Side-chain changes in a minibinder against ArrB

The target is ArrB, the iron-sulfur subunit of the arsenate respiratory reductase from Shewanella sp.

Target sequence: MRLGMVIDLQKCVGCGGCSLACKTENNTNDGIHWSHHIATTEGTFPDVKYTYIPTLCNHCDDAPCVKVCPTGAMHKDKRGLTLQNNDECIGCKKCMNACPYGVISFNAATPHRRWQDDSEVVANGTVSPLMLLKRTGATATPNENPERGDTYPMIRPKRTTEKCTFCDHRLDKGLNPACVDACPSEARVIGDLDDPQSKVSQLIKLHKPMQLKPEAGTGPRVFYIRSFGVKTAY

Starting binder, a helical minibinder of 76 residues: GPSPEERERKADFLEMTDNFIERIRRSKKLSPLMKRLLVAFFNEHKEIYKLLTDPKAVEAFEEFIEAVMKEVLKLM

Here is the predicted structure of the unmutated complex.
């Protein structure tokens, strides 16, 4: 089994919903994002191209982050996901330096619980998270997803690295990654690349996919179809 | 003398080592004697590391310390 993802760039509307869903699902600290994007404008008027490419960890077949980890904290699982045993991380940052995609984050300070202060999300525009708890009778704030703790620390400690896990905790329950479910245009498809009947394999066969930095030799498992690349995108 | 970038790199490695010493102190699996020996080991090697100036020697020493940390993690 080799899980991968296909992202249809003609369906993607650039809304950032995947990044927001990832952040709330995985309890990432302020300033930490596991999901990013590449946005560029090329050419001169009237021949201008705007490119928007949502990015995440590629869960590479030949992962440089695994190769350089001195403790084995960074490793591959049975589904081919690149995962991190947080207890084995010494915080050396070698994985960040080795990743060509810039998708590994570092916890430089003690993480605080999001929405644990009583500040408004938008000044004068919303109630605080703590006020919402009092109003609804809820026992926990919406900025702290306890299910993230099922397979990986719910909040990662100071001096450790972290990255996208393909929402392994959701996959264990037969659910899709949060970024897949949050996409309003259904641009993201997850599946087994070793299964020729999977939707991801069918889409890759039907379209000539692009991968990020293929020259790096990492073997990325996130594929982009129907890019703004010339005819070869199809 | 060393560049600002080299000084920052060494300061970061020392901070990583200090963090690891605190993890040893907080371990529930290590005996009090083992904690004392390991803390002394890392503190002494921090002092040696501070004196190293050759970049190849610094890198080799860092790799040695990281390998020891890996073995200590098996005990924690």
């Amino acid at each position: 089994m080799r899980l991968g993802m296909v992202i249809d760039l003609q369906k993607c509307v650039g809304c950032g919903g995947c990044s927001l869903a990832c952040k709330t699902e995985n309890n990432t600290n302020d300033g930490i994002h596991w999901s990013h994007h590449i946005a560029t404008t090329e050419g001169t008027f009237p021949d201008v191209k705007y490119t928007y490419i949502p990015t995440l960890c590629n869960h590479c077949d030949d992962a440089p982050c695994v190769k350089v980890c001195p403790t084995g904290a960074m490793h591959k699982d049975k589904r081919g996901l690149t995962l991190q045993n947080n207890d084995e991380c010494i915080g050396c940052k070698k994985c960040m330096n080795a990743c060509p995609y810039g998708v590994i984050s570092f916890n430089a300070a003690t993480p605080h619980r999001r929405w644990q202060d009583d500040s408004e999300v938008v000044a004068n525009g919303t109630v605080s998270p703590l006020m919402l708890l009092k109003r609804t009778g809820a026992t926990a704030t919406p900025n702290e997803n306890p299910e993230r703790g099922d397979t990986y620390p719910m909040i990662r400690p100071k001096r450790t690295t972290e990255k996208c896990t393909f929402c392994d905790h959701r996959l264990d329950k037969g659910l899709n990654p949060a970024c897949v479910d949050a996409c309003p245009s259904e641009a993201r498809v997850i599946g087994d690349l070793d299964d020729p009947q999977s939707k991801v394999s069918q889409l890759i066969k039907l379209h000539k996919p692009m991968q990020l930095k293929p020259e790096a030799g990492t073997g990325p498992r996130v594929f982009y179809i129907r890019s703004f690349g010339v005819k070869t995108a199809y | 003398g060393p560049s600002p970038e080299e000084r920052e790199r060494k300061a970061d490695f020392l901070e990583m080592t200090d963090n690891f010493i605190e993890r040893i102190r907080r371990s529930k699996k290590l005996s009090p004697l083992m904690k004392r020996l390991l803390v002394a080991f890392f503190n002494e090697h921090k002092e040696i590391y501070k004196l190293l100036t050759d970049p190849k020697a610094v890198e080799a020493f860092e790799e040695f310390i990281e390998a020891v940390m890996k073995e200590v993690l098996k005990l924690m």

The site is made mostly of loops. On the target, P70, T71 and the stretch from I90 to C92 offer a largely nonpolar surface, bordered by acidic D87 and E88 and basic K93, K94 and R159. The starting binder meets it with helices 1 and 3.

All structures and binding outcomes here are computed predictions, not measurements. Each mutant is made from, and compared with, the best design so far, called the template.

1. K70E reverses the charge of a helix 3 lysine that rests against target T71. By the model, the mutant is less likely to bind, and the change is dropped. No reliable pose emerges, so the reason is a guess: glutamate may cover T71 less well, or be repelled by the acidic edge of the site.

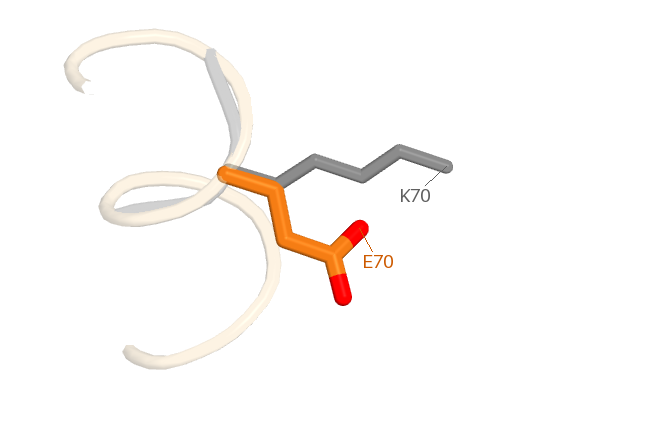
Close-up of K70E with the old binder laid onto the new pose; in these views the old side chain is gray, the new one orange, and any target residues blue. The close-ups each come from a single predicted structure, whose polar contacts are dashed; the discussion ignores those that don't recur across predictions.

2. S27N alters a binder loop residue that has no stable contact with the target. The predicted chance of binding is about the same, so the template keeps serine. Asparagine finds no partner either. Elsewhere, binder D12 loses its backbone hydrogen bond to target R159, apparently at little cost.

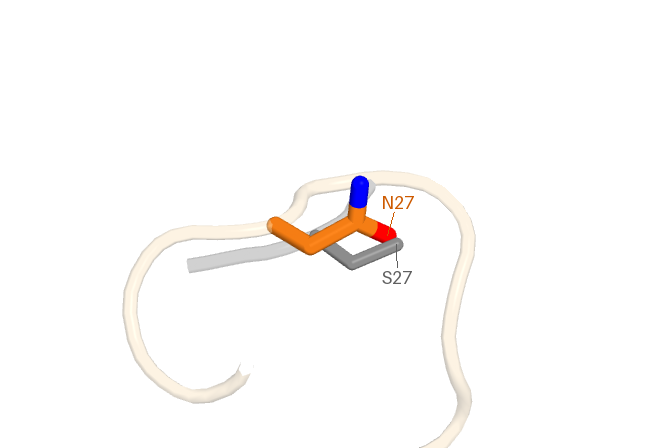
Close-up of S27N in a loop of the binder.

3. N19H replaces a helix 1 asparagine that lies against target R159. This mutant is more likely to bind, by the model, and becomes the template. Histidine keeps the R159 contact and adds a hydrogen bond to the backbone of target K158. Its ring probably suits the spot by offering both a flat face for the arginine and a nitrogen within reach of the main chain.

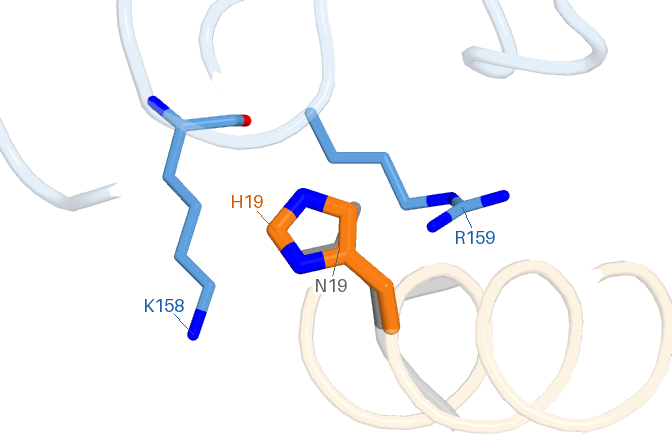
Close-up of N19H with target K158 and R159.

4. E44R+H45Q+E66R changes two helix 2 residues with no lasting target contact, plus a helix 3 glutamate that touches target P70 and I90 and forms a salt bridge with target K94. The model finds binding far less likely and cannot place the binder with confidence. An arginine facing K94 would turn attraction into repulsion, which makes E66R the natural suspect, though the changes are not separated.

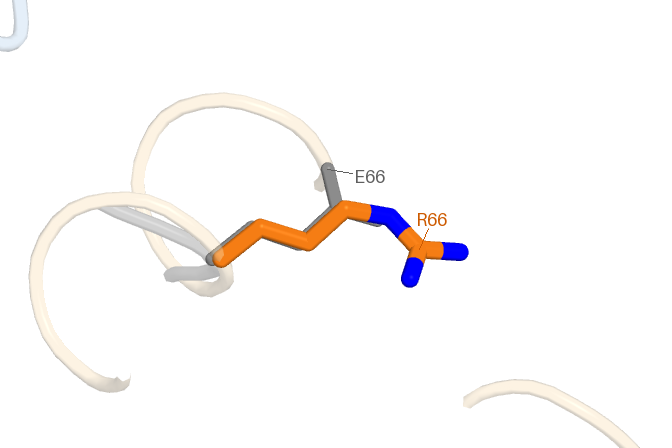
Close-up of E66R, with the old binder laid onto the new pose.

5. L73Y puts an aromatic ring in place of a helix 3 leucine that sits against target T71 and E88. This one change leaves the design far less likely to bind in the prediction. There is no trustworthy pose to inspect, but tyrosine may be too long and rigid for the space that leucine fills.

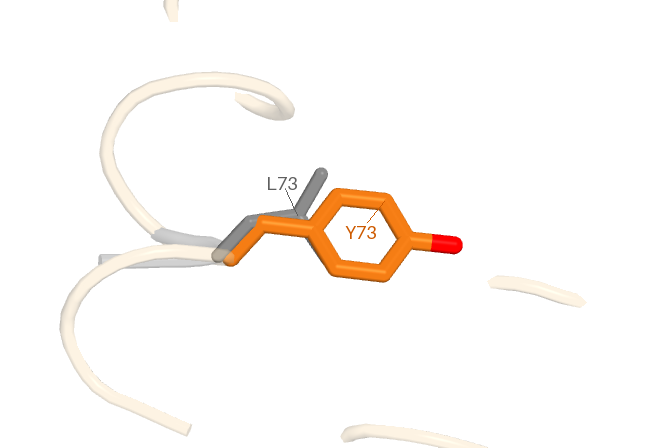
Close-up of L73Y, with the old binder overlaid on the new pose.

6. H19D+R23V+K70N changes the histidine that engages target K158 and R159, an arginine that hydrogen bonds to the backbone of target D87 and C89, and the lysine on target T71. Binding becomes far less likely, by the model, and the pose is uncertain. A valine side chain cannot make the arginine's hydrogen bonds, and the other two replacements are also shorter than the originals. Any of these losses could contribute.

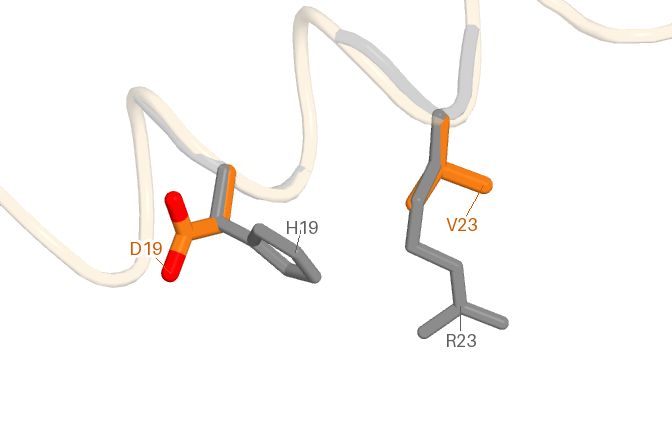
Close-up of R23V and H19D, with the old binder laid onto the new pose.

7. M16V+F20M+K70T reaches the middle of the interface. Binder M16 spans target I90, G91, C92 and R159, binder F20 also leans on I90, and binder K70 meets target T71. The mutant is predicted to be far less likely to bind, with no dependable docking. The nonpolar cover over I90 probably thins, and beta-branched valine and threonine are less suited to helices, but no single change can be blamed.

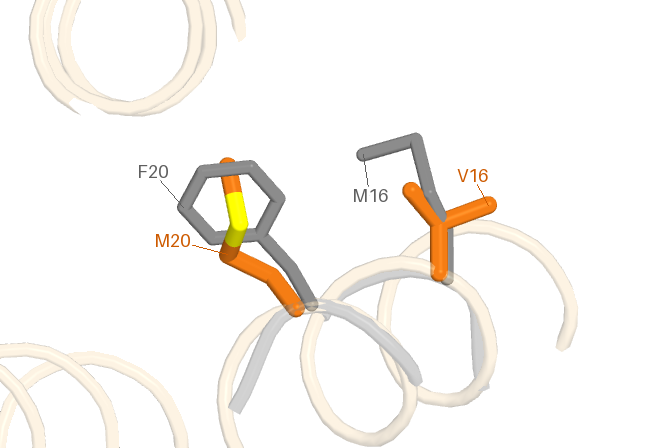
Close-up of M16V and F20M, with the old binder superposed on the new pose.

8. T17V+A57E+E66R alters two residues that make no regular target contact, along with the glutamate beside target P70, I90 and K94. By the model, this mutant is far less likely to bind, and its placement is unresolved. E66R has now fared poorly with two different sets of companions, which strengthens the case for repulsion from K94 without proving it.

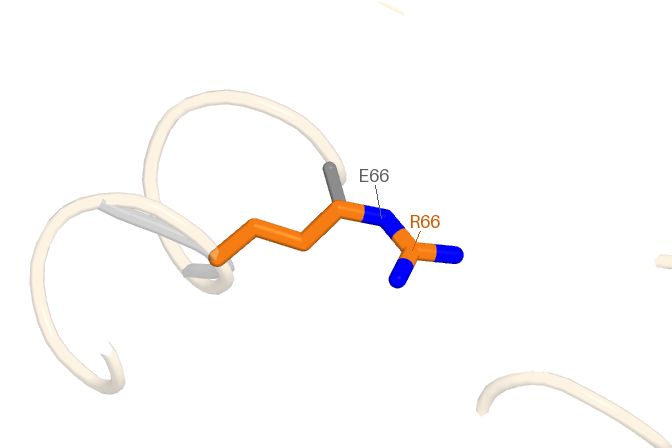
Close-up of E66R in this mutant, with the old binder laid onto the new pose.

9. E47K reverses a charge on helix 2, at a position with no persistent target contact. The model rates binding about as likely as before, and the change is not kept. The lysine does not engage the target either, which probably explains the indifference, although binder L73 loses touch with target T71.

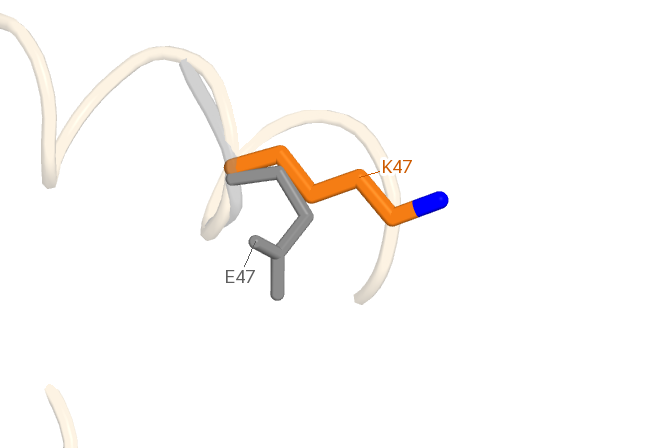
Close-up of E47K on helix 2 of the binder.

10. M16E+M69Y+K70L replaces the central methionine lying across target I90 to C92 and R159, a second methionine on target I90, and the lysine on target T71. The computed likelihood of binding falls far below the template's, and no convincing pose is found. Burying a glutamate against a nonpolar loop should be costly, and tyrosine may crowd I90, though neither effect is isolated.

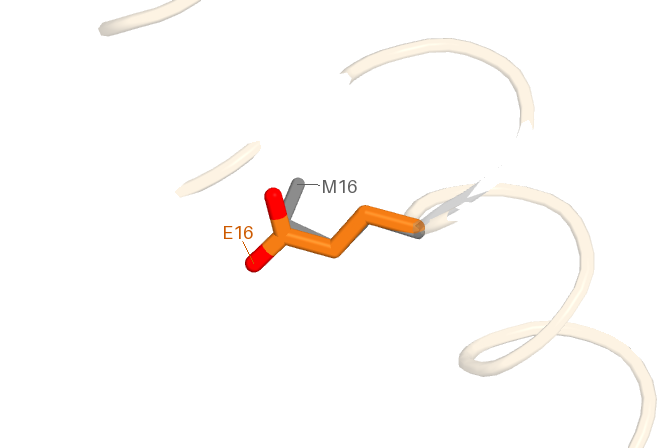
Close-up of M16E, with the old binder overlaid on the new pose.

11. E66S shortens the glutamate that lies on target P70 and I90 and pairs with target K94. The mutant is less likely to bind, by the model, so the template still carries only N19H. The pose is too uncertain to read, but serine presumably gives up both the packing and the salt bridge while offering nothing in return.

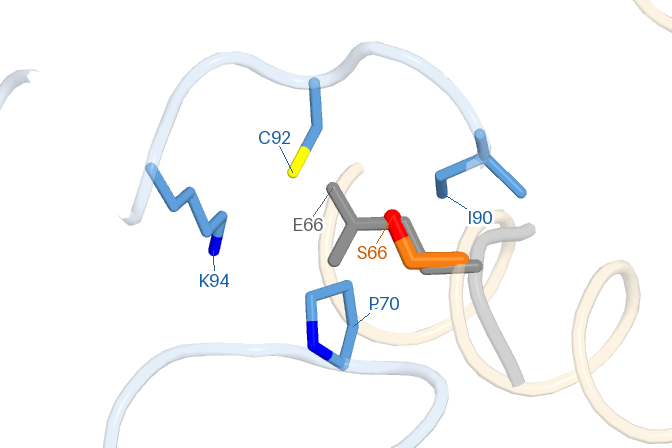
Close-up of E66S with target P70, I90, C92 and K94.

12. L37M+A57E+E66Y changes two residues without stable target contacts and, again, the glutamate next to target P70, I90 and K94. The model judges this mutant more likely to bind, and all three changes enter the template. Binder Y66 lies against target P70, I90, C92 and K94, while binder E63 takes over the salt bridge to K94. Binder H19 also settles against target K158, and binder M37 and E57 stay out of contact. Broader packing with the charge pair preserved is a plausible explanation, but the tyrosine is not tested alone.

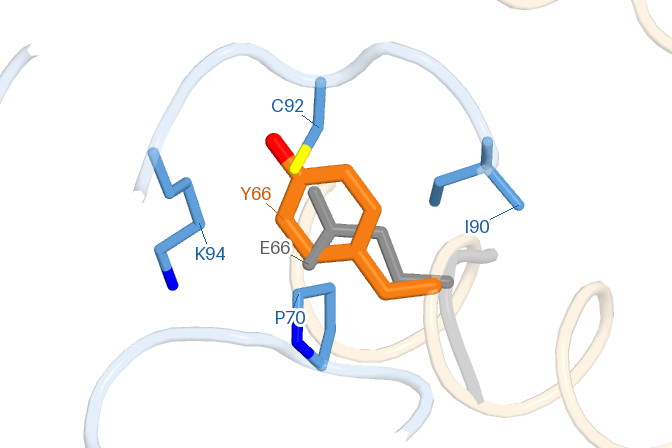
Close-up of E66Y with target P70, I90, C92 and K94.

13. A40S adds a hydroxyl to a helix 2 alanine that has no consistent contact with the target. Binding is more likely, by the model, and the change is carried forward. The serine has no steady target partner either, so the contacts do not explain the gain.

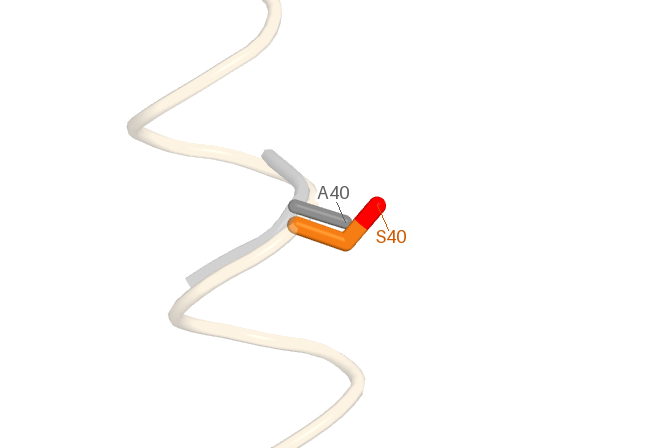
Close-up of A40S on helix 2 of the binder.

14. H19W enlarges the ring that lies against target K158 and R159 and hydrogen bonds to the K158 backbone. The mutant comes out less likely to bind in the model, and histidine stays. Tryptophan keeps those same interactions, but binder M16 loses its contact with R159. The bulkier ring may nudge that arginine away from the methionine.

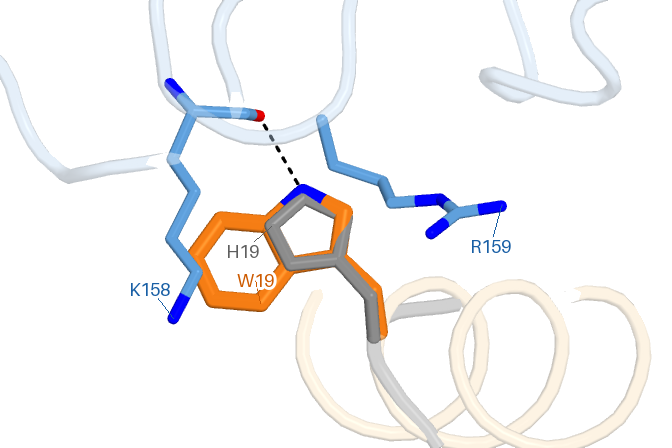
Close-up of H19W with target K158 and R159.

15. E15W+M16Y+L73N replaces a glutamate paired with target R159, the methionine over target I90 to C92 and R159, and the leucine against target T71 and E88. By the model, the result is far less likely to bind, and it has no well-defined pose. A lost salt bridge, crowding by two adjacent aromatics and poorer nonpolar packing at binder position 73 could each play a part.

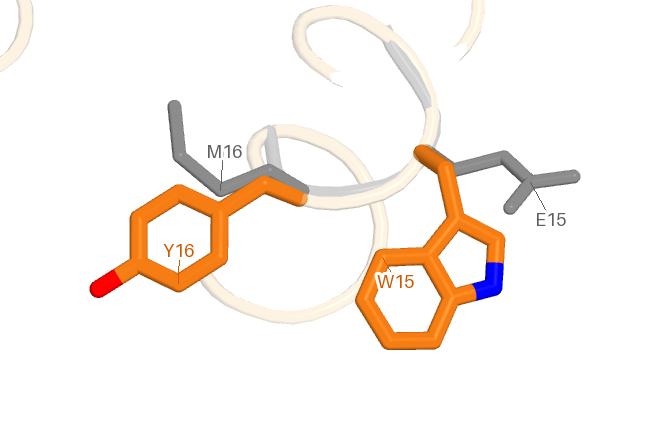
Close-up of M16Y and E15W, with the old binder laid onto the new pose.

The best design overall is mutant 13, which carries N19H+L37M+A40S+A57E+E66Y. By the model it is far more likely to bind than the starting binder, although its interface is predicted with only moderate confidence.

Final sequence: GPSPEERERKADFLEMTDHFIERIRRSKKLSPLMKRMLVSFFNEHKEIYKLLTDPKEVEAFEEFIYAVMKEVLKLM

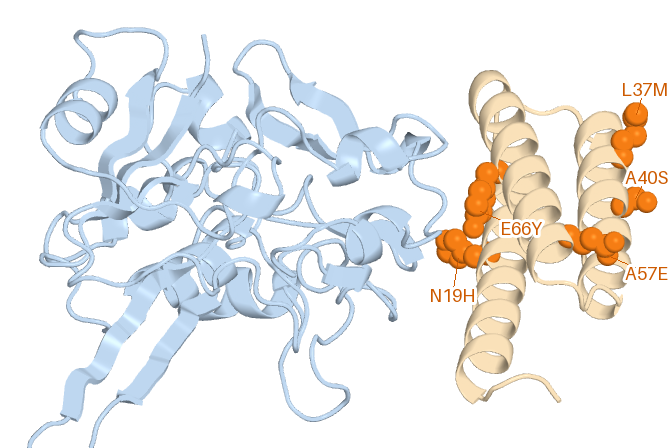
The whole final complex, with the target pale blue, the binder pale orange, and the side chains that differ from the start as orange spheres.

For this target, the predictions favor a nonpolar center of binder M16, F20 and M69 gathered around target I90. Binder Y66 extends that surface over target P70 and C92, with binder E63 supplying the acid for target K94. Further along helix 3, they prefer lysine to glutamate at 70 and leucine to tyrosine at 73, both beside target T71.

Around the center, the favored design sets binder D12 against target K93 and R159, and binder E15 against R159. It also grips the target's main chain, with binder R23 at target D87 and C89 and binder H19 at target K158. At 19, histidine does better than either asparagine or tryptophan. Serine at 40 is favored for no visible reason, while the case for binder positions 12, 15, 16, 20, 23, 63 and 69 rests only on modelled contacts or combined changes.

The predictions argue against bulky aromatics at binder positions 19 and 73, an acid at 70, and a very short side chain at 66. With less certainty, they also disfavor a positive charge at 66 and replacing binder M16 or R23.